Mutations in a minibinder against NusB

The target was the bacterial transcription antitermination protein NusB.

Target sequence: MARGRHGARRLVLQALYQHQLAGHSPAELIAQFSVSKEFRGIDAAYFNLLVEEIIPAGAALDELIAAAADRPVNQLDPVERAVLWIGLTELRAHADVPERVVIDEAIELAKEFGAQDGFRYVNAVLDGMVRRLRPPAGG

Starting binder: DLRRAFRRIRRLVRELRAAGSSETSEMAPLLFKLHAVMRRLRNSDDDDTDDILEEFRELLDEAERARRRYRRRRRRRRRR

Predicted structure:
């Protein structure tokens, strides 16, 4: 089995792309993806969880991107924006995912689906947010 | 060729925005795949280009067939 959460992240990226283009809701996206062949073998619970968490939080996630970046979020390609949404959500809300795994998975998605240099931007934003979102215990 | 592809993708996006969620479900995934392949074309070297172009052409044909099915379904509903 390809890593079930890795596969879930790949499909979440596609769902978030559709959300940005067409405005589909979490319920519509979950219904659409759950009947696809690609949905077999992924971590279905993790897919549903991320889609339901990320879409309502889009504005807050964009604020985090803007705090770590030197350019307006509205100039981001929808693919890189979605990759950042996933990574920031995992850093912020899923402490069971090590930060190294969050960043490595985000870079892999950006390399597979994004522009050739887009993974550098994704890495810089996520790395810049690690200390803010996962501060060291006791300092 | 890329300019023609961008125009076709923009047309598909306009039709997606105009259509209801259920009618756009097959077009939205194809738009994602087309976008990803176009980005790979921009980033590829000459050794990969022929394989990527073939994938792009196949996806574009599939997306155009989905657009035609959507247009035919929309016309039948409006005639009622």
């Amino acid at each position: 089995m390809a890593r079930g959460r890795h596969g879930a992240r790949r499909l979440v990226l596609q769902a978030l792309y559709q959300h940005q283009l067409a405005g589909h809701s979490p319920a519509e996206l979950i219904a659409q993806f759950s009947v696809s062949k690609e949905f077999r073998g992924i971590d279905a619970a993790y897919f549903n969880l991320l889609v339901e968490e990320i879409i309502p939080a889009g504005a807050a996630l964009d604020e985090l991107i803007a705090a770590a970046a030197d350019r307006p979020v509205n100039q981001l390609d929808p693919v890189e924006r979605a990759v950042l949404w996933i990574g920031l959500t995992e850093l912020r809300a899923h402490a069971d995912v090590p930060e190294r795994v969050v960043i490595d998975e985000a870079i892999e998605l950006a390399k597979e689906f994004g522009a050739q240099d887009g993974f550098r931007y994704v890495n810089a934003v996520l790395d810049g947010m690690v200390r803010r979102l996962r501060p060291p215990a006791g300092g | 060729d890329l300019r023609r592809a961008f125009r076709r993708i923009r047309r598909l996006v306009r039709e997606l925005r105009a259509a209801g969620s259920s009618e756009t479900s097959e077009m939205a995934p194809l738009l994602f795949k087309l976008h990803a392949v176009m980005r790979r074309l921009r980033n590829s070297d000459d050794d990969d280009t022929d394989d990527i172009l073939e994938e792009f052409r196949e996806l574009l044909d599939e997306a155009e067939r989905a657009r035609r099915r959507y247009r035919r379904r929309r016309r039948r509903r409006r005639r009622r």

Every structure and effect described here was computed, and none rests on a binding measurement.

1. S22P was predicted to improve binding and became the working design. This binder loop position made no lasting target contact as serine or proline. Elsewhere, binder R10 gained contact with target L21, while binder F32 lost target L13. Proline may have acted indirectly by stiffening the loop.

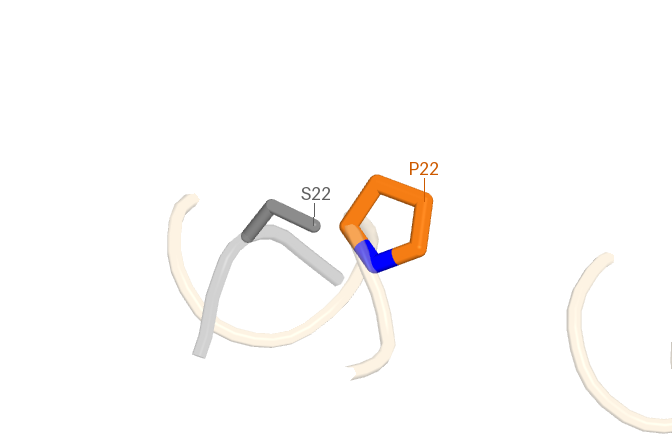
S22P, with no target residue near enough to draw; close-ups show old side chains in gray, new ones in orange and target residues in blue. Only one of the repeated predictions is pictured each time, with dashes for its possible hydrogen bonds; the text goes by what most predictions agree on, which may be fewer bonds.

2. R14L + R17E + L31K + R39K was predicted to be very damaging, and no reliable complex could be modelled. Binder R14 and R17 had hydrogen-bonded to the target backbone at L21–G23, and R17 had formed a salt bridge with target E28. Glutamate would reverse that charge, while lysine would put a charge where binder L31 had met hydrophobic target L21.

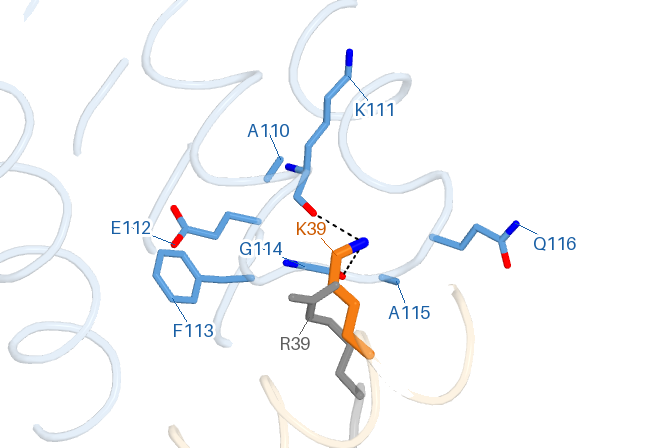
R39K beside target A110–Q116.

3. R10M + V13F + R17Y was expected to hurt badly, leaving the binder's placement uncertain. Binder R10 had rested against target L21, and binder V13 had grazed target A22. Phenylalanine may have been too bulky, and tyrosine could not supply the salt bridge to target E28.

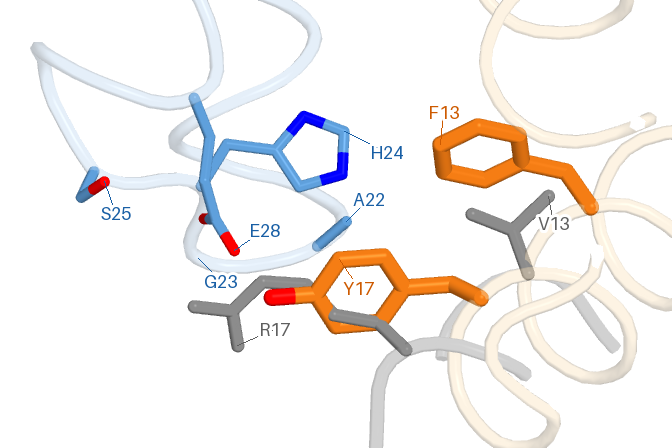
R17Y and V13F near target A22, G23, H24 and E28.

4. With R17F + L31M + F32V + R42P, predicted binding was sharply reduced and no dependable pose emerged. Besides removing the polar contacts of binder R17, the mutant shrank binder F32, which had lain against target Q14, Y17 and F113. Proline could also have disrupted the binder's second helix.

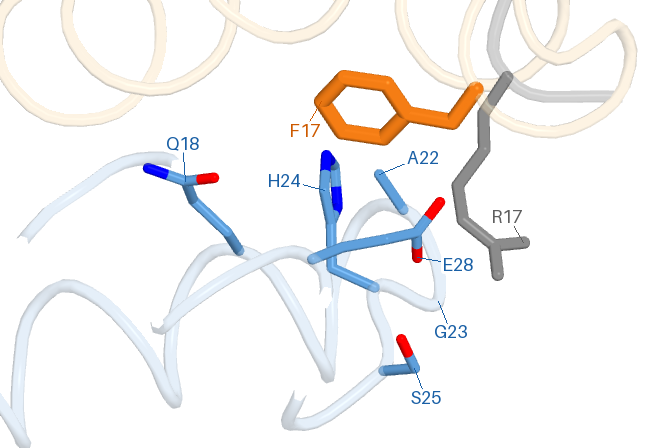
R17F, overlaid on the earlier pose, near target A22, G23, H24 and E28.

5. R14Y + A28H + F32S + H35L was predicted to impair binding severely, with no convincing docked arrangement. Binder H35 had hydrogen-bonded to target Y17, which a leucine side chain cannot do, and serine removed the neighbouring aromatic ring of binder F32. Both losses were plausible causes, though neither was tested alone.

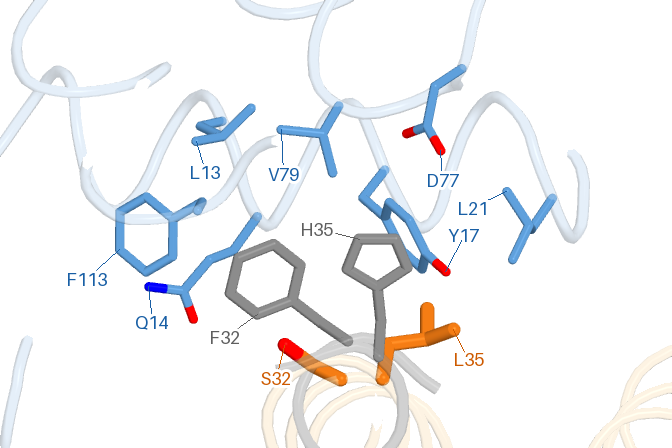
H35L and F32S, overlaid on the earlier pose, near target Q14, Y17, V79 and F113.

6. S21N + A28V + A36G + R39A was predicted to be advantageous and was carried forward. Binder A28 had reached only target Q18, whereas valine also met target Y17 and L21. The smaller binder residues G36 and A39 lightly contacted the target around E112 and F113, perhaps allowing a closer approach. The pose shifted: binder V13 gained target P78, binder L16 gained target L21 as binder R10 lost it, and binder R17 now hydrogen-bonded to the backbone of target L76. No single mutation could be credited.

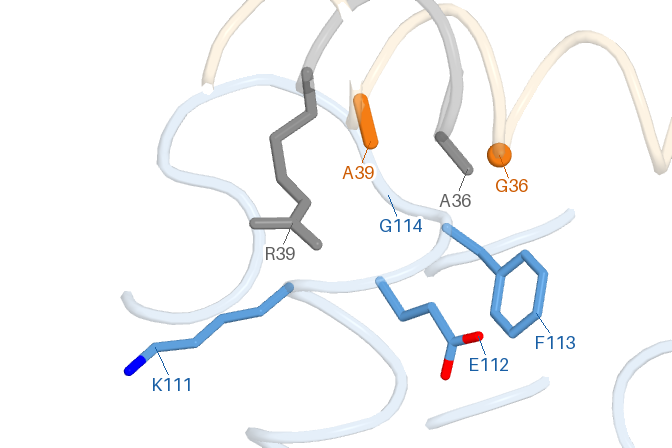
R39A and A36G beside target K111–G114, with the old binder overlaid on the new pose.

7. R17V + V28Y + F32L + R42N was expected to hurt greatly and gave no trustworthy pose. Binder R17 had hydrogen-bonded to target Q20 and L76, and binder R42 to the backbone of target G114. Shorter side chains probably could not bridge those gaps, and tyrosine may have crowded the site that held binder V28.

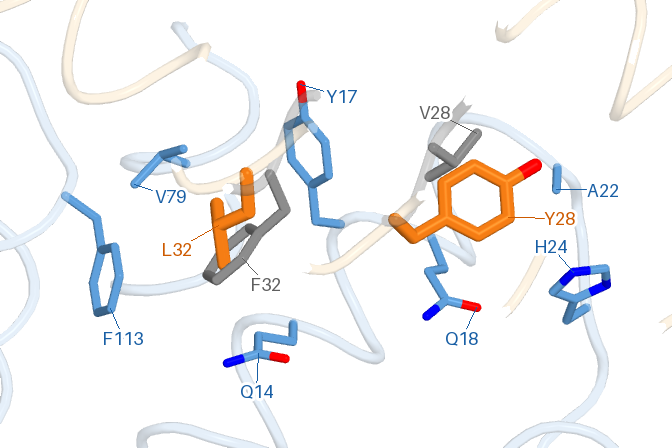
F32L and V28Y near target Q14, Y17, Q18 and F113.

8. For R17V + A39H, predicted binding was strongly reduced, and the complex could not be modelled reliably. Valine relieved the like-charge proximity of binder R17 to target R81 but gave up its hydrogen bonds. Histidine added bulk where binder A39 had skimmed target K111–G114.

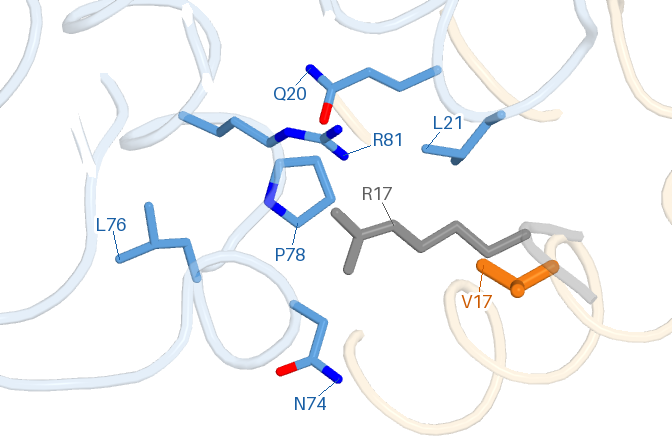
R17V, overlaid on the earlier pose, near target Q20, L76, P78 and R81.

9. T24H + H35N + G36K was predicted to be highly damaging, with the binding mode unresolved. Asparagine lacked the ring that binder H35 had set against target Y17 and V79. Lysine may not have fitted where binder G36 had approached target E112 and F113, despite the nearby negative charge.

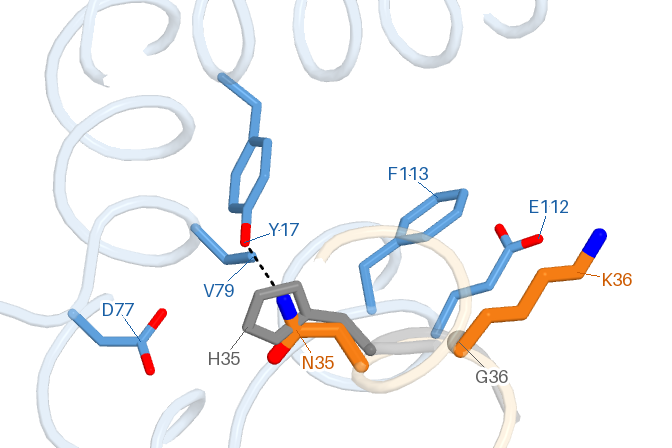
H35N and G36K near target Y17, V79, E112 and F113.

10. L16A + G20R was predicted to improve binding greatly and became the working design. Binder position 16 kept its contact with target L21 as alanine. In the binder loop, G20 had only brushed target L21 and A22, whereas arginine hydrogen-bonded to target H19 and lay against target G23. That added reach was a plausible explanation, although the mutations were not separated.

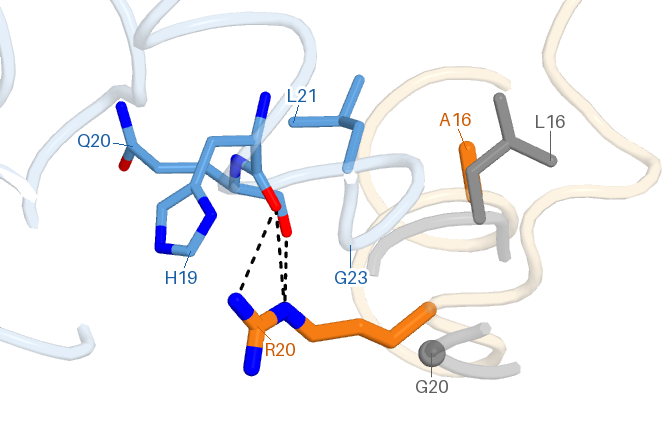
G20R and L16A near target H19, Q20, L21 and G23.

11. E58D was predicted to be tolerated, with essentially no change, and was not kept. Both acidic side chains, on the binder's third helix, stayed clear of the target.

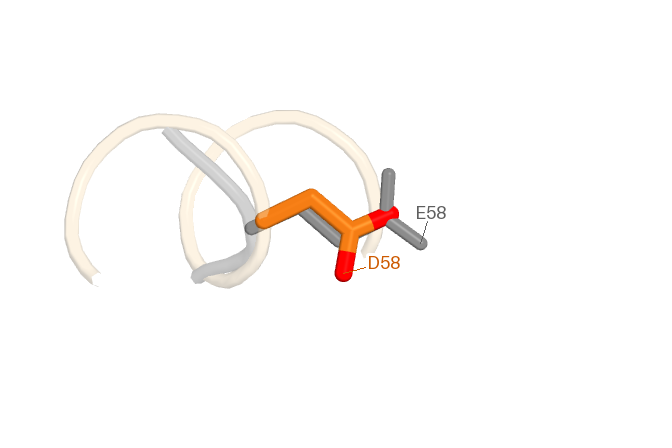
E58D, with no target residue near enough to draw.

12. L2D + R3E was predicted to impair binding. Neither position, at the start of the binder's first helix, held a target contact before or after, so the contacts did not explain the result.

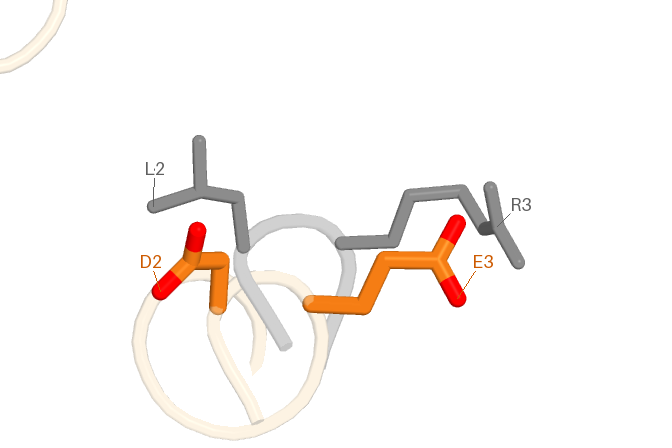
L2D and R3E, with no target residue near enough to draw.

13. P29L + L31S + A39L was expected to hurt severely, and no credible pose was found. Serine removed the hydrophobic surface that binder L31 had offered target Y17. Leucine at binder position 39, like histidine earlier, may have been too large for the shifted pose.

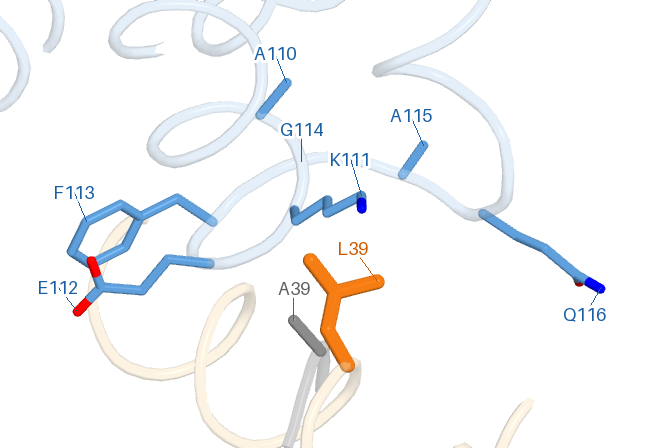
A39L, overlaid on the earlier pose, beside target A110–Q116.

14. With N21I + P22Y + L31F, predicted binding was much reduced. Binder position 31 still met target Y17, but the mutated loop residues lost their light contacts with target L21, A22 and H24. Binder A16 also lost target L21, and binder R17 lost target P78, suggesting that the end of the first helix had moved.

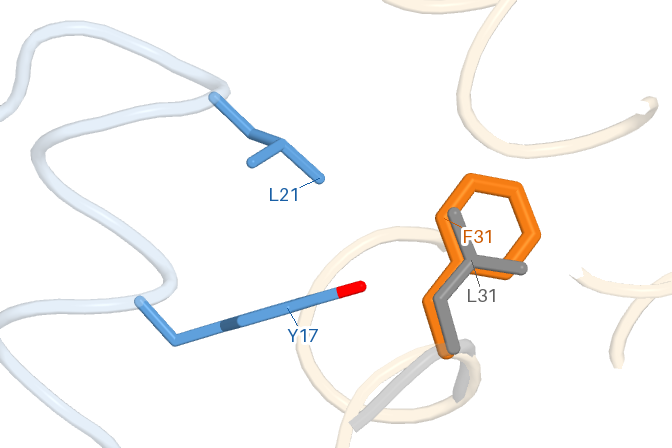
L31F near target Y17 and L21.

15. T24Q + N43K + R67K was expected to help and was carried forward. Binder N43 had only grazed target K111, whereas the longer lysine hydrogen-bonded to its backbone, a possible source of the gain. Binder position 24 remained marginal at target L21, and binder position 67 stayed off the interface.

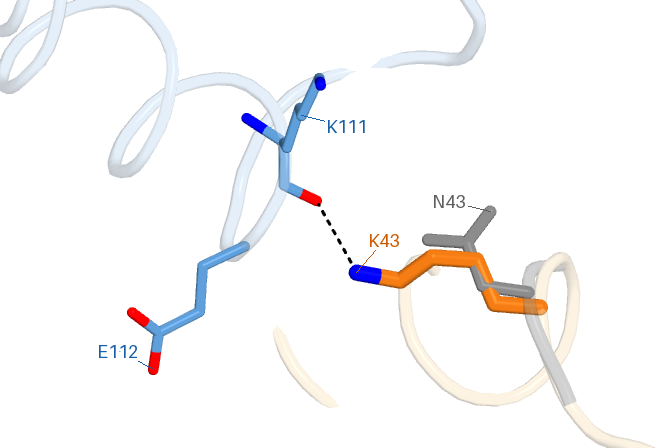
N43K near target K111 and E112.

16. R17Y + P22A + V28T + L31F was predicted to be very damaging and left the pose in doubt. Binder R17 had lain along target L21 and P78 while bonding to the backbone of target L76, a combination that a rigid tyrosine might not reproduce. Threonine also made binder position 28 more polar.

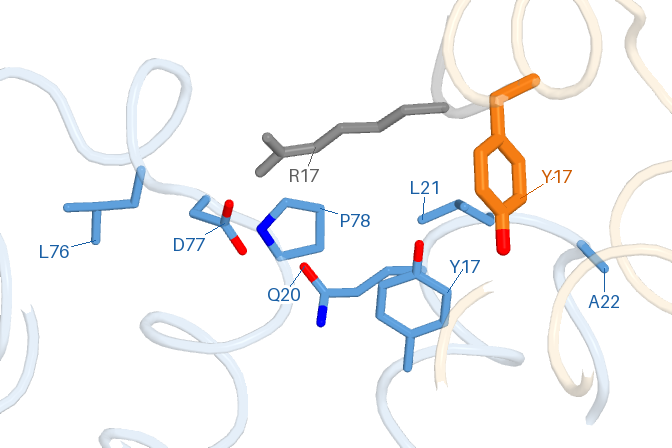
R17Y, overlaid on the earlier pose, near target L21, L76 and P78.

17. A16L + V28T was predicted to impair binding markedly. The restored binder leucine still touched target L21, but threonine lost valine's contact with target Y17, perhaps because a hydroxyl suited that ring less than a methyl. Binder R17 lost target L21 and binder R20 lost target G23, so the larger leucine may also have displaced its neighbours.

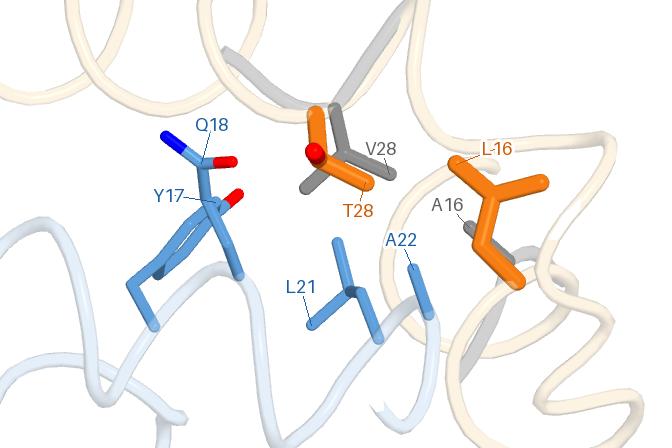
V28T and A16L near target Y17, Q18 and L21.

18. R17Q + L31I + F32S + H35R was expected to hurt badly, and no reliable complex was obtained. Binder L31, F32 and H35 had all contacted target Y17, so the mutant altered much of that cluster at once. Glutamine also shortened the side chain that had reached target L76.

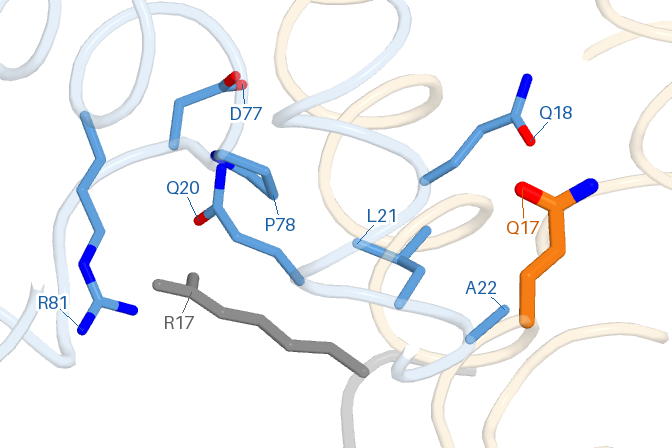
R17Q, overlaid on the earlier pose, near target Q20, L21, P78 and R81.

The best design was mutant 15, which accumulated L16A + G20R + S21N + S22P + T24Q + A28V + A36G + R39A + N43K + R67K. Its interface was modelled with confidence, and its predicted binding was far better than that of the starting binder.

Final binder: DLRRAFRRIRRLVREARAARNPEQSEMVPLLFKLHGVMARLRKSDDDDTDDILEEFRELLDEAERAKRRYRRRRRRRRRR

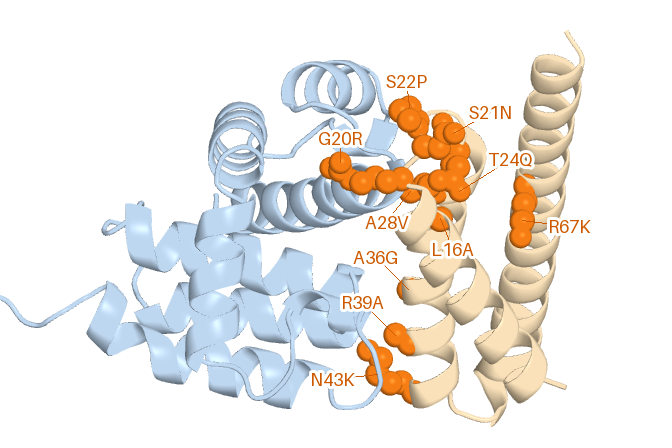
The final complex, with the target in pale blue, the binder in pale orange and side chains that differ from the start as orange spheres.

The predictions favored a largely hydrophobic centre around target Y17 and L21, formed by binder A16, V28, L31 and F32. The F32 ring also reached target L13, Q14 and F113, while binder H35 offered target Y17 both a ring and a hydrogen bond, and binder V13 met target P78. Around this centre, they favored long basic side chains as hydrogen-bond donors, mostly to the target backbone: binder R17 to target L76, R20 to target H19, R42 to target G114 and K43 to target K111. Small residues at binder positions 36 and 39 appeared to suit the final pose.

The predictions argued against replacing binder R17, F32 or H35, making positions 28 or 31 polar, or enlarging positions 16, 36 or 39. Each of these changes came with other mutations, so their individual costs remained inferences.